Mutating a minibinder against methylated-DNA--[protein]-cysteine S-methyltransferase

The binder covers a surface of methylated-DNA--[protein]-cysteine S-methyltransferase formed by a helix near the start of the chain and a neighbouring loop. Aromatic rings lie there among glutamines and positively charged side chains. Nothing described here has been made or assayed, and all structures and binding effects are computed.

Target sequence: MTPFQKQCYQALRQQVPRGKVITYAGLAKLIGHPNAYRAVGSAMNKNPFAPKVPCHRVVKSNGELGGFADDIKIKIKRLQREGVQVSNNRIVDFKNQVLEVS

Starting binder, 78 residues: MDVFWATVLVASAAAGGKESKRRARIERLSGNLYRFTVYDENGKLVVDAEDLWNPETRTGGAIITEDDLILIDIIEIQ

Predicted structure:
């Protein structure tokens, strides 16, 4: 485990609540490493604490769910359980569902 | 509050994220720096570490050891 992974997991579970999503780039920016979006993806993939650390809330900048095909069904179920609508592997009403990071 | 006892859920990456309920003494040392002292059901000390933390979230501390990442979430403050 690395300090970067700790930063990702803590920020995600503390600052991205049920019913919202964040992008990989958004999470990278949130933890102070705005160019590290690929490393964020790796940290989500290695997450041993799902769903406690809610990696299912991390999506692509275009509103697509992302991740491996085998995991998409689980990601959809978790998002829907939280009140986030998904259609064709995309977040419905993405603009209103995504947390903006300044 | 500078010190409080709590019932916590402890999740260990080395144990595949498995959660355990424990008692913890949580003490603010300075600013956002806290000491987490966690005890098992027999009263034995199993974690003693410091981390930056915001107790208002209750989605508590994350402690890196040489071999593990441990998440501590507060269930109940007593």
């Amino acid at each position: 485990m690395t300090p970067f992974q700790k930063q990702c997991y803590q920020a995600l579970r503390q600052q991205v609540p049920r019913g919202k999503v964040i992008t990989y780039a958004g999470l990278a920016k949130l933890i102070g490493h705005p160019n590290a979006y690929r490393a964020v993806g790796s940290a989500m993939n290695k997450n041993p604490f799902a769903p406690k650390v809610p990696c299912h809330r991390v999506v692509k900048s275009n509103g697509e769910l992302g991740g491996f095909a085998d995991d998409i069904k689980i990601k959809i179920k978790r998002l829907q359980r939280e009140g986030v609508q998904v259609s064709n592997n995309r977040i419905v009403d993405f603009k209103n569902q995504v947390l903006e990071v300044s | 509050m500078d010190v409080f006892w709590a019932t916590v859920l402890v999740a260990s990456a080395a144990a595949g994220g498995k959660e355990s309920k424990r008692r913890a003494r949580i003490e603010r040392l300075s600013g956002n720096l806290y000491r987490f002292t966690v005890y098992d059901e027999n009263g034995k000390l199993v974690v003693d570490a410091e981390d930056l933390w915001n107790p208002e979230t209750r989605t508590g501390g994350a402690i890196i050891t040489e071999d593990d990442l441990i998440l501590i979430d507060i269930i109940e403050i007593q």

In the starting model, binder Leu69 and Leu71, on strand 6, both rest against target Phe49. Binder Asp51, Glu19 and Asp73 form salt bridges, while the backbone from Thr59 to Ala62 hydrogen-bonds to the target helix. Each candidate is built on, and compared with, the working design, meaning the best one so far.

1. Predicted affinity (G17E+L69V+L71M): a decline from the working design. The candidate has no reliable bound pose. Beforehand, binder Leu69 lies against target Met1, Lys6, Tyr9 and Phe49, and binder Leu71 against target Arg13, Phe49 and Lys52. A shorter valine and a more flexible methionine may loosen this packing, though the binder also changes at Gly17, which grazes target Pro48 and Phe49.

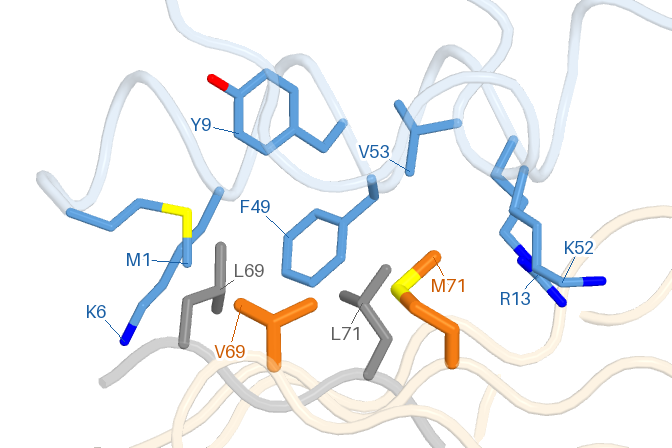
L71M and L69V with target Tyr9, Arg13 and Phe49, showing old side chains in gray, new ones in orange and target residues in blue. These views use one predicted model apiece and draw its polar contacts as dashes; the description keeps to bonds found in a majority of the models.

2. Taken on its own, I26V appears to disfavor predicted binding. Binder Ile26, on strand 2, has no lasting contact with the target, yet the valine version cannot be placed with confidence. The contacts do not explain this.

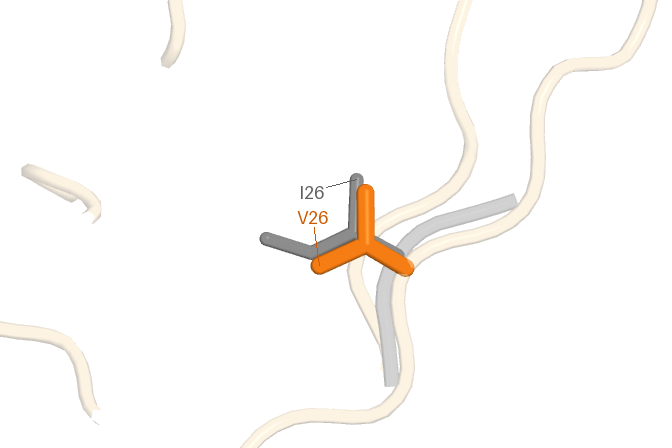
I26V laid onto the earlier pose, with no target residue close enough to draw.

3. If you make D51W+T59D+I72Y, modelled binding goes down. No dependable pose emerges. Tryptophan cannot keep binder Asp51's salt bridge to target Lys6. Binder Thr59 originally bonds to target Gln14 through backbone, and binder Ile72 only brushes target Arg13. The lost charge or the added aromatic bulk could be responsible.

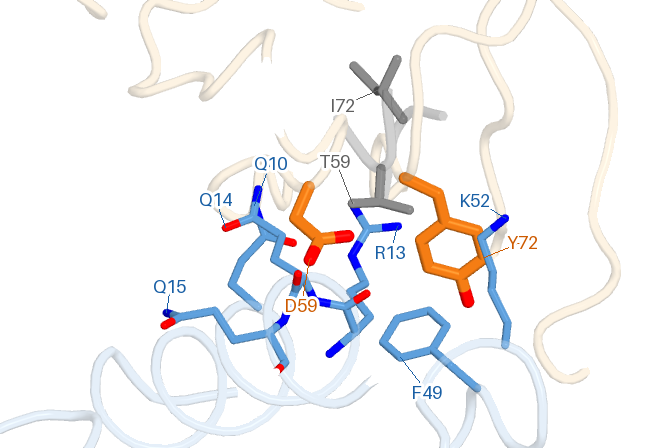
I72Y and T59D laid onto the earlier pose, with target Gln10, Arg13 and Gln14.

4. Predicted affinity (A13Y+E19R+T59R+L71Y): a decline. The binder's placement becomes uncertain. Binder Glu19 pairs with target Lys52, so arginine would turn attraction into repulsion. Tyrosines replacing binder Ala13 and Leu71 may also crowd target Phe49, which both original residues touch.

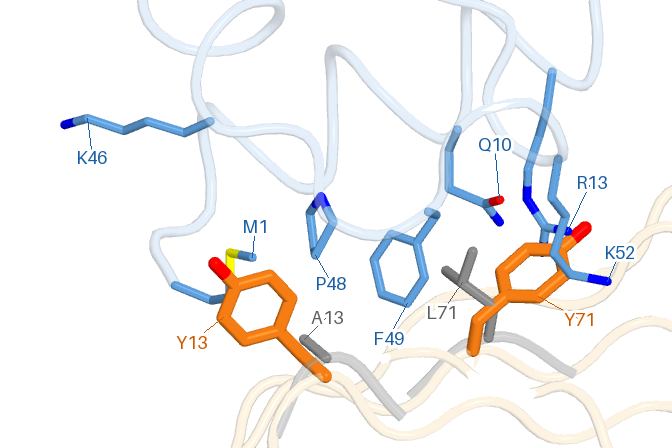
L71Y and A13Y laid onto the earlier pose, with target Met1, Arg13, Phe49 and Lys52.

5. Taken together, S20V+D51S+I75E appears to favor predicted binding strongly. On strand 4, binder Ser51 hydrogen-bonds to target Gln14, replacing the aspartate's salt bridge to target Lys6. Binder Leu52 and Gly60 gain backbone hydrogen bonds to the same glutamine, while binder Gly60 releases target Gln10 and Arg13, and binder Ala62 loses its bond to target Lys6. The small serine may let the sheet settle differently on the helix, although the other two mutations, which make no steady contact, could contribute. This becomes the working design.

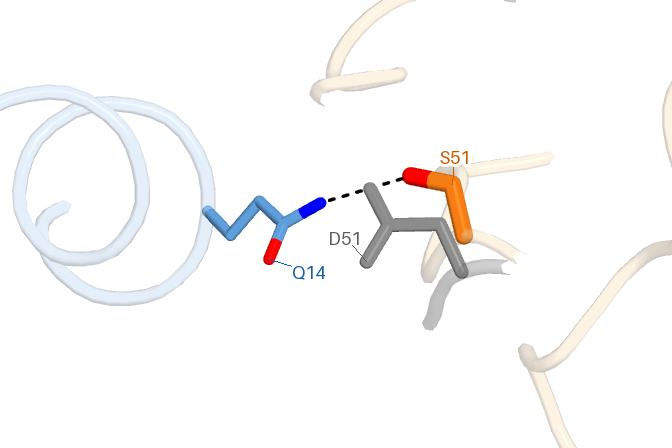
D51S with target Gln14, the earlier binder laid onto the candidate's pose.

6. If you make G17R+L52I+L69H+L71P, expected binding drops sharply. The model finds no convincing complex. Histidine puts a polar ring in binder Leu69's hydrophobic seat, and proline at binder position 71 removes a backbone NH and may distort strand 6. Changing binder Leu52 could also disturb its hold on target Gln14.

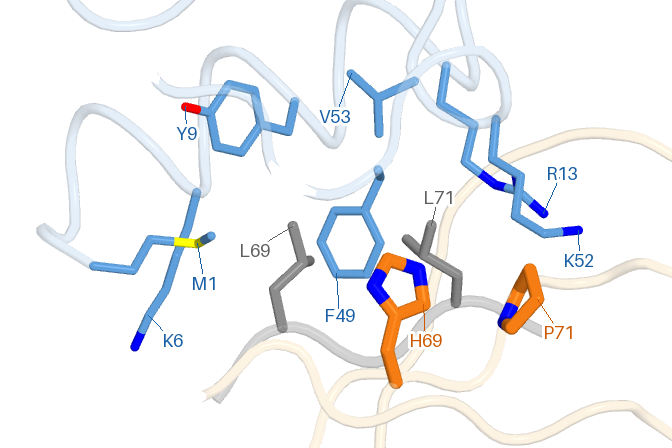
L69H and L71P laid onto the earlier pose, with target Tyr9, Arg13 and Phe49.

7. Predicted affinity (G60Q+I64Q+L71E): a steep decline. No pose is trustworthy. Binder Ile64, against target Lys6 and Gln10, and binder Leu71, against target Phe49, both turn polar, and burying a glutamate is probably costly. The binder loop that bonds to target Gln14 also loses its flexible glycine.

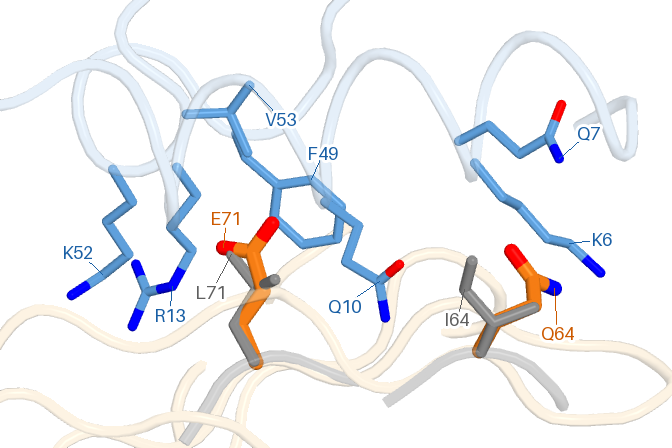
L71E and I64Q laid onto the earlier pose, with target Lys6, Gln10, Arg13 and Phe49.

8. As a set, A11L+S12A+I64M+D68E appears to disfavor computed binding. The longer side chains reach further, binder Leu11 to target Lys52 and binder Met64 to target Gln7. However, binder Ala13 and Leu69 both leave target Met1, and the leucine also leaves target Lys6. Added bulk may be displacing existing packing.

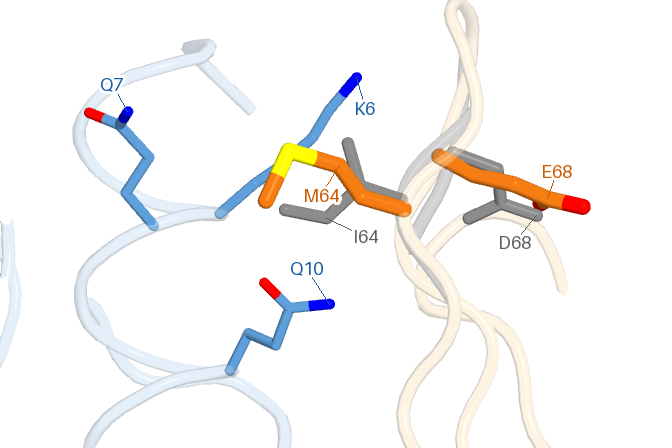
I64M and D68E with target Lys6, Gln7 and Gln10.

9. If you make G61P, modelled binding goes down. The strand 5 proline keeps glycine's backbone hydrogen bond to target Arg13, but its rigidity seems to shift the binder. Binder Ser51 loses target Gln14, binder Glu19 loses its salt bridge, and binder Ala13 leaves target Phe49. Binder Arg58 also approaches the like-charged target Arg18. New contacts between binder Asp68 and target Met1 evidently do not compensate.

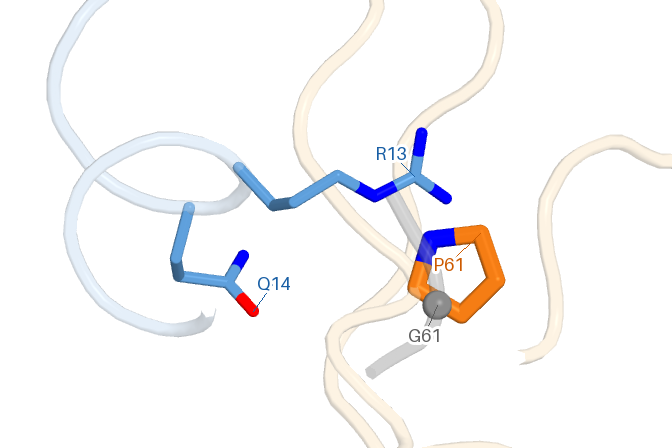
G61P with target Arg13 and Gln14.

10. Predicted affinity (I64L): a large decline. Either side chain lies against target Lys6 and Gln10, so the contacts offer no explanation. Isoleucine branches next to the backbone and generally suits strands, which may matter for the shape of binder strand 5.

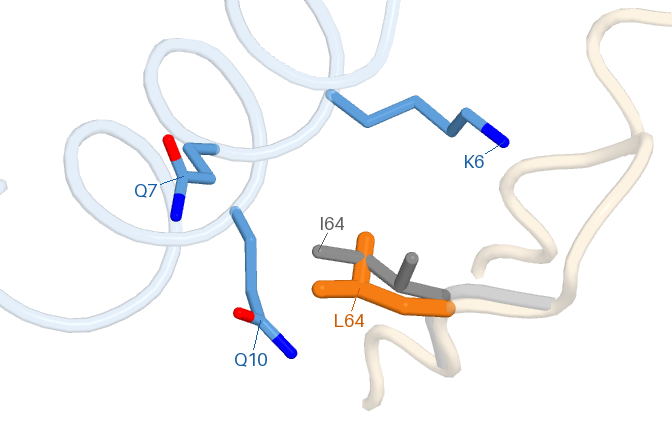
I64L with target Lys6, Gln7 and Gln10.

11. Taken on its own, L33R appears to favor predicted binding. Neither leucine nor arginine at this strand 3 position keeps in contact with the target, so the benefit is presumably indirect. Arg33 joins the working design.

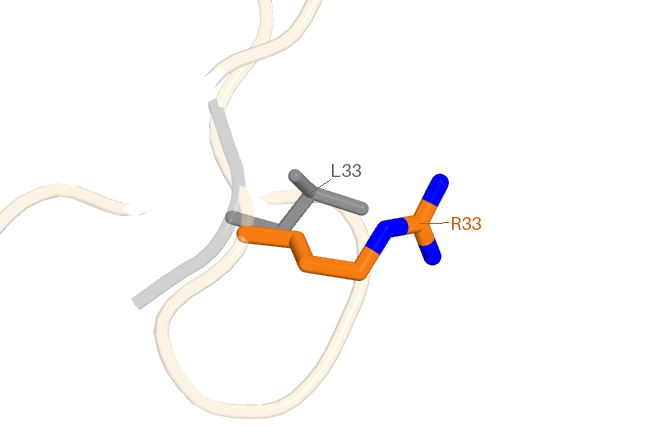
L33R, with no target residue close enough to draw.

12. If you make E19Y+D67E+D68F+L69Y, expected binding falls a long way. The bound arrangement is unresolved. Tyrosine cannot supply binder Glu19's salt bridge to target Lys52, and rings at binder positions 68 and 69 may be too bulky beside target Lys6 and Tyr9.

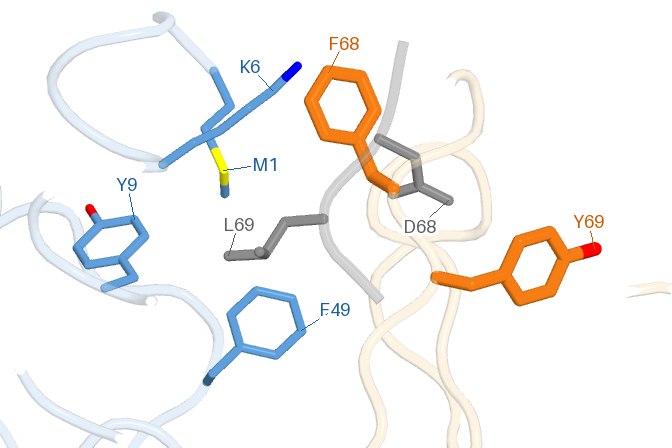
L69Y and D68F laid onto the earlier pose, with target Met1, Lys6, Tyr9 and Phe49.

13. Predicted affinity (I26V): no real departure from the working design. Neither residue engages the target, and the mutation is not kept here. The same change is unfavorable in candidate 2, so its effect seems to depend on the surrounding sequence.

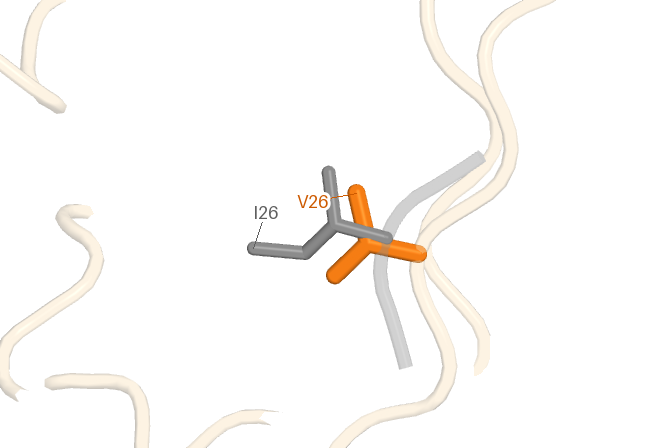
I26V, with no target residue within drawing range.

14. Taken together, V3T+A15S+I26V+K44E appears to favor computed binding. None of these positions holds a target contact before or after. Binder Ala11 and Ala13 actually lose their packing on target Phe49, and the latter also leaves target Met1, so the contacts do not account for the gain. K44E makes the binder more negative, which might suit this positive site, but is not tested alone. All four mutations enter the working design.

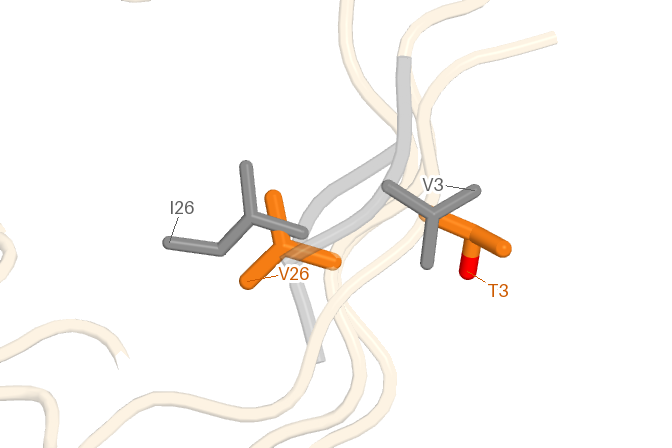
V3T and I26V, with no target residue near enough to show.

15. If you make A62I+E66K+I72V, modelled binding goes down. Binder Ile62 adds target Tyr9 and Arg13 to its packing but loses alanine's backbone hydrogen bond to target Gln10. Binder Val72 likewise loses a backbone bond to target Arg13. Binder Lys66 keeps the backbone bond to target Lys6, now with a like charge. Binder Ala11 and Ala13 regain their packing, which suggests that extra touching does not offset the other changes.

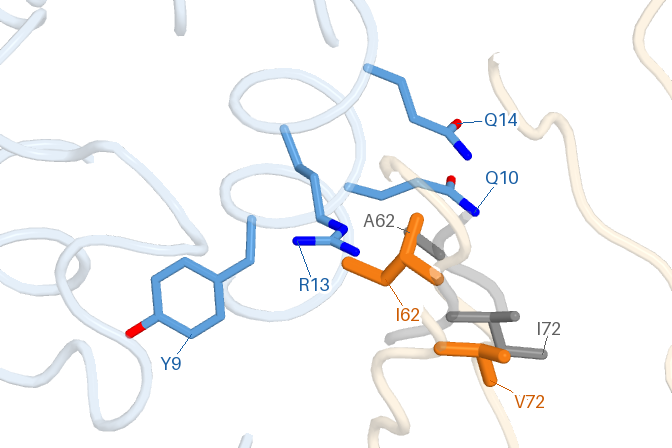
A62I and I72V with target Tyr9, Gln10, Arg13 and Gln14.

16. Predicted affinity (L71K): a steep decline. The binder no longer docks reliably. Binder Leu71 sits among target Arg13, Phe49, Lys52 and Val53, so lysine would bring a positive charge into a hydrophobic spot flanked by two others. This single mutation shows the position's sensitivity directly.

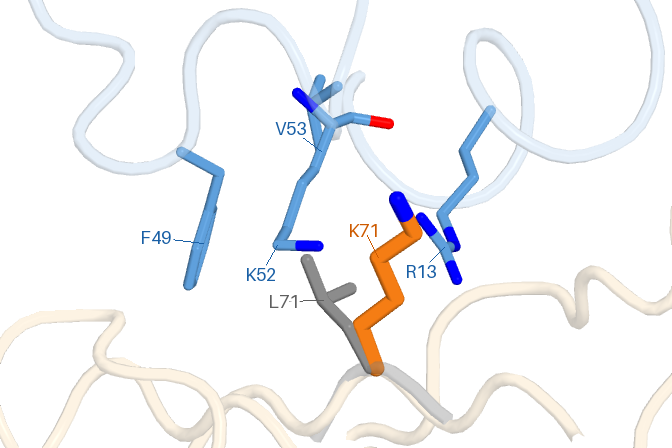
L71K laid onto the earlier pose, with target Arg13, Phe49, Lys52 and Val53.

17. Taken on its own, L69I appears to disfavor predicted binding. Isoleucine keeps leucine's contacts with target Met1, Tyr9 and Phe49 and adds target Lys6 and Gln10. The two are similarly hydrophobic, so shape probably matters more here than extra neighbours.

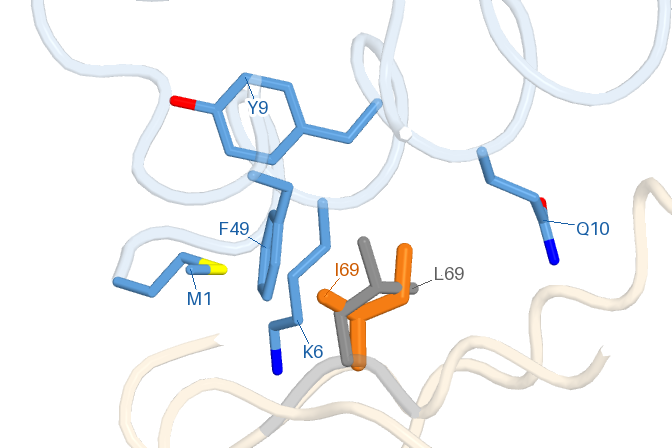
L69I with target Met1, Lys6, Tyr9, Gln10 and Phe49.

18. If you make G60A+G61S+D67P+L69F, expected binding drops sharply. The replacements for binder Gly60 and Gly61 lose the backbone hydrogen bonds to target Gln14 and Arg13, and binder Leu52 and Glu66 lose theirs too. Binder Pro67 gains one to target Lys6, and binder Phe69 spreads onto target Lys6 and Gln10. The larger residues may hold the sheet away from the helix, though their effects cannot be separated.

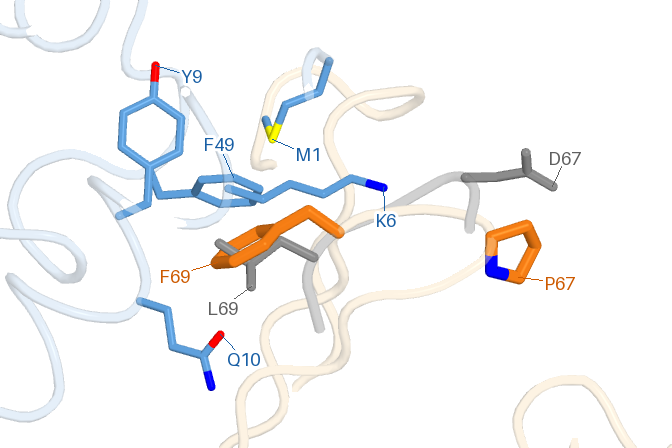
L69F and D67P with target Met1, Lys6, Tyr9, Gln10 and Phe49.

The best design is candidate 14, which carries V3T+A15S+S20V+I26V+L33R+K44E+D51S+I75E and is predicted to bind far better than the start.

Final binder: MDTFWATVLVASAASGGKEVKRRARVERLSGNRYRFTVYDENGELVVDAESLWNPETRTGGAIITEDDLILIDIEEIQ

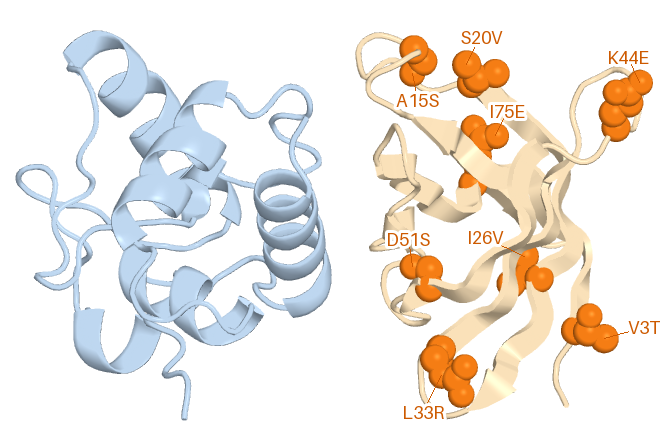
The whole final complex, with the target pale blue, the binder pale orange and side chains that differ from the start as orange spheres.

The predictions favor closely fitted aliphatic side chains at three binder positions: Leu69 against target Met1, Tyr9 and Phe49, Leu71 against target Arg13, Phe49, Lys52 and Val53, and Ile64 against target Lys6 and Gln10. Even exchanging leucine and isoleucine at binder position 64 or 69 lowers predicted binding.

They also favor small binder residues where the backbone meets the helix: Ser51, Gly60, Gly61 and Ala62. Target Gln14 hydrogen-bonds with binder Ser51, Leu52 and Gly60. Further backbone bonds link target Arg13 to binder Gly61 and Ile72, target Gln10 to binder Ala62, and target Lys6 to binder Thr65 and Glu66. Acidic binder residues complete the interface, with Glu19 pairing with target Lys52 and Asp73 with target Arg13.

The models argue against charge at binder position 71, proline at 61 and, on the evidence of combined mutations, added aromatic bulk or extra packing bought at the cost of backbone hydrogen bonds. Positions away from the interface are worth varying, since changes there can raise predicted binding without touching the target.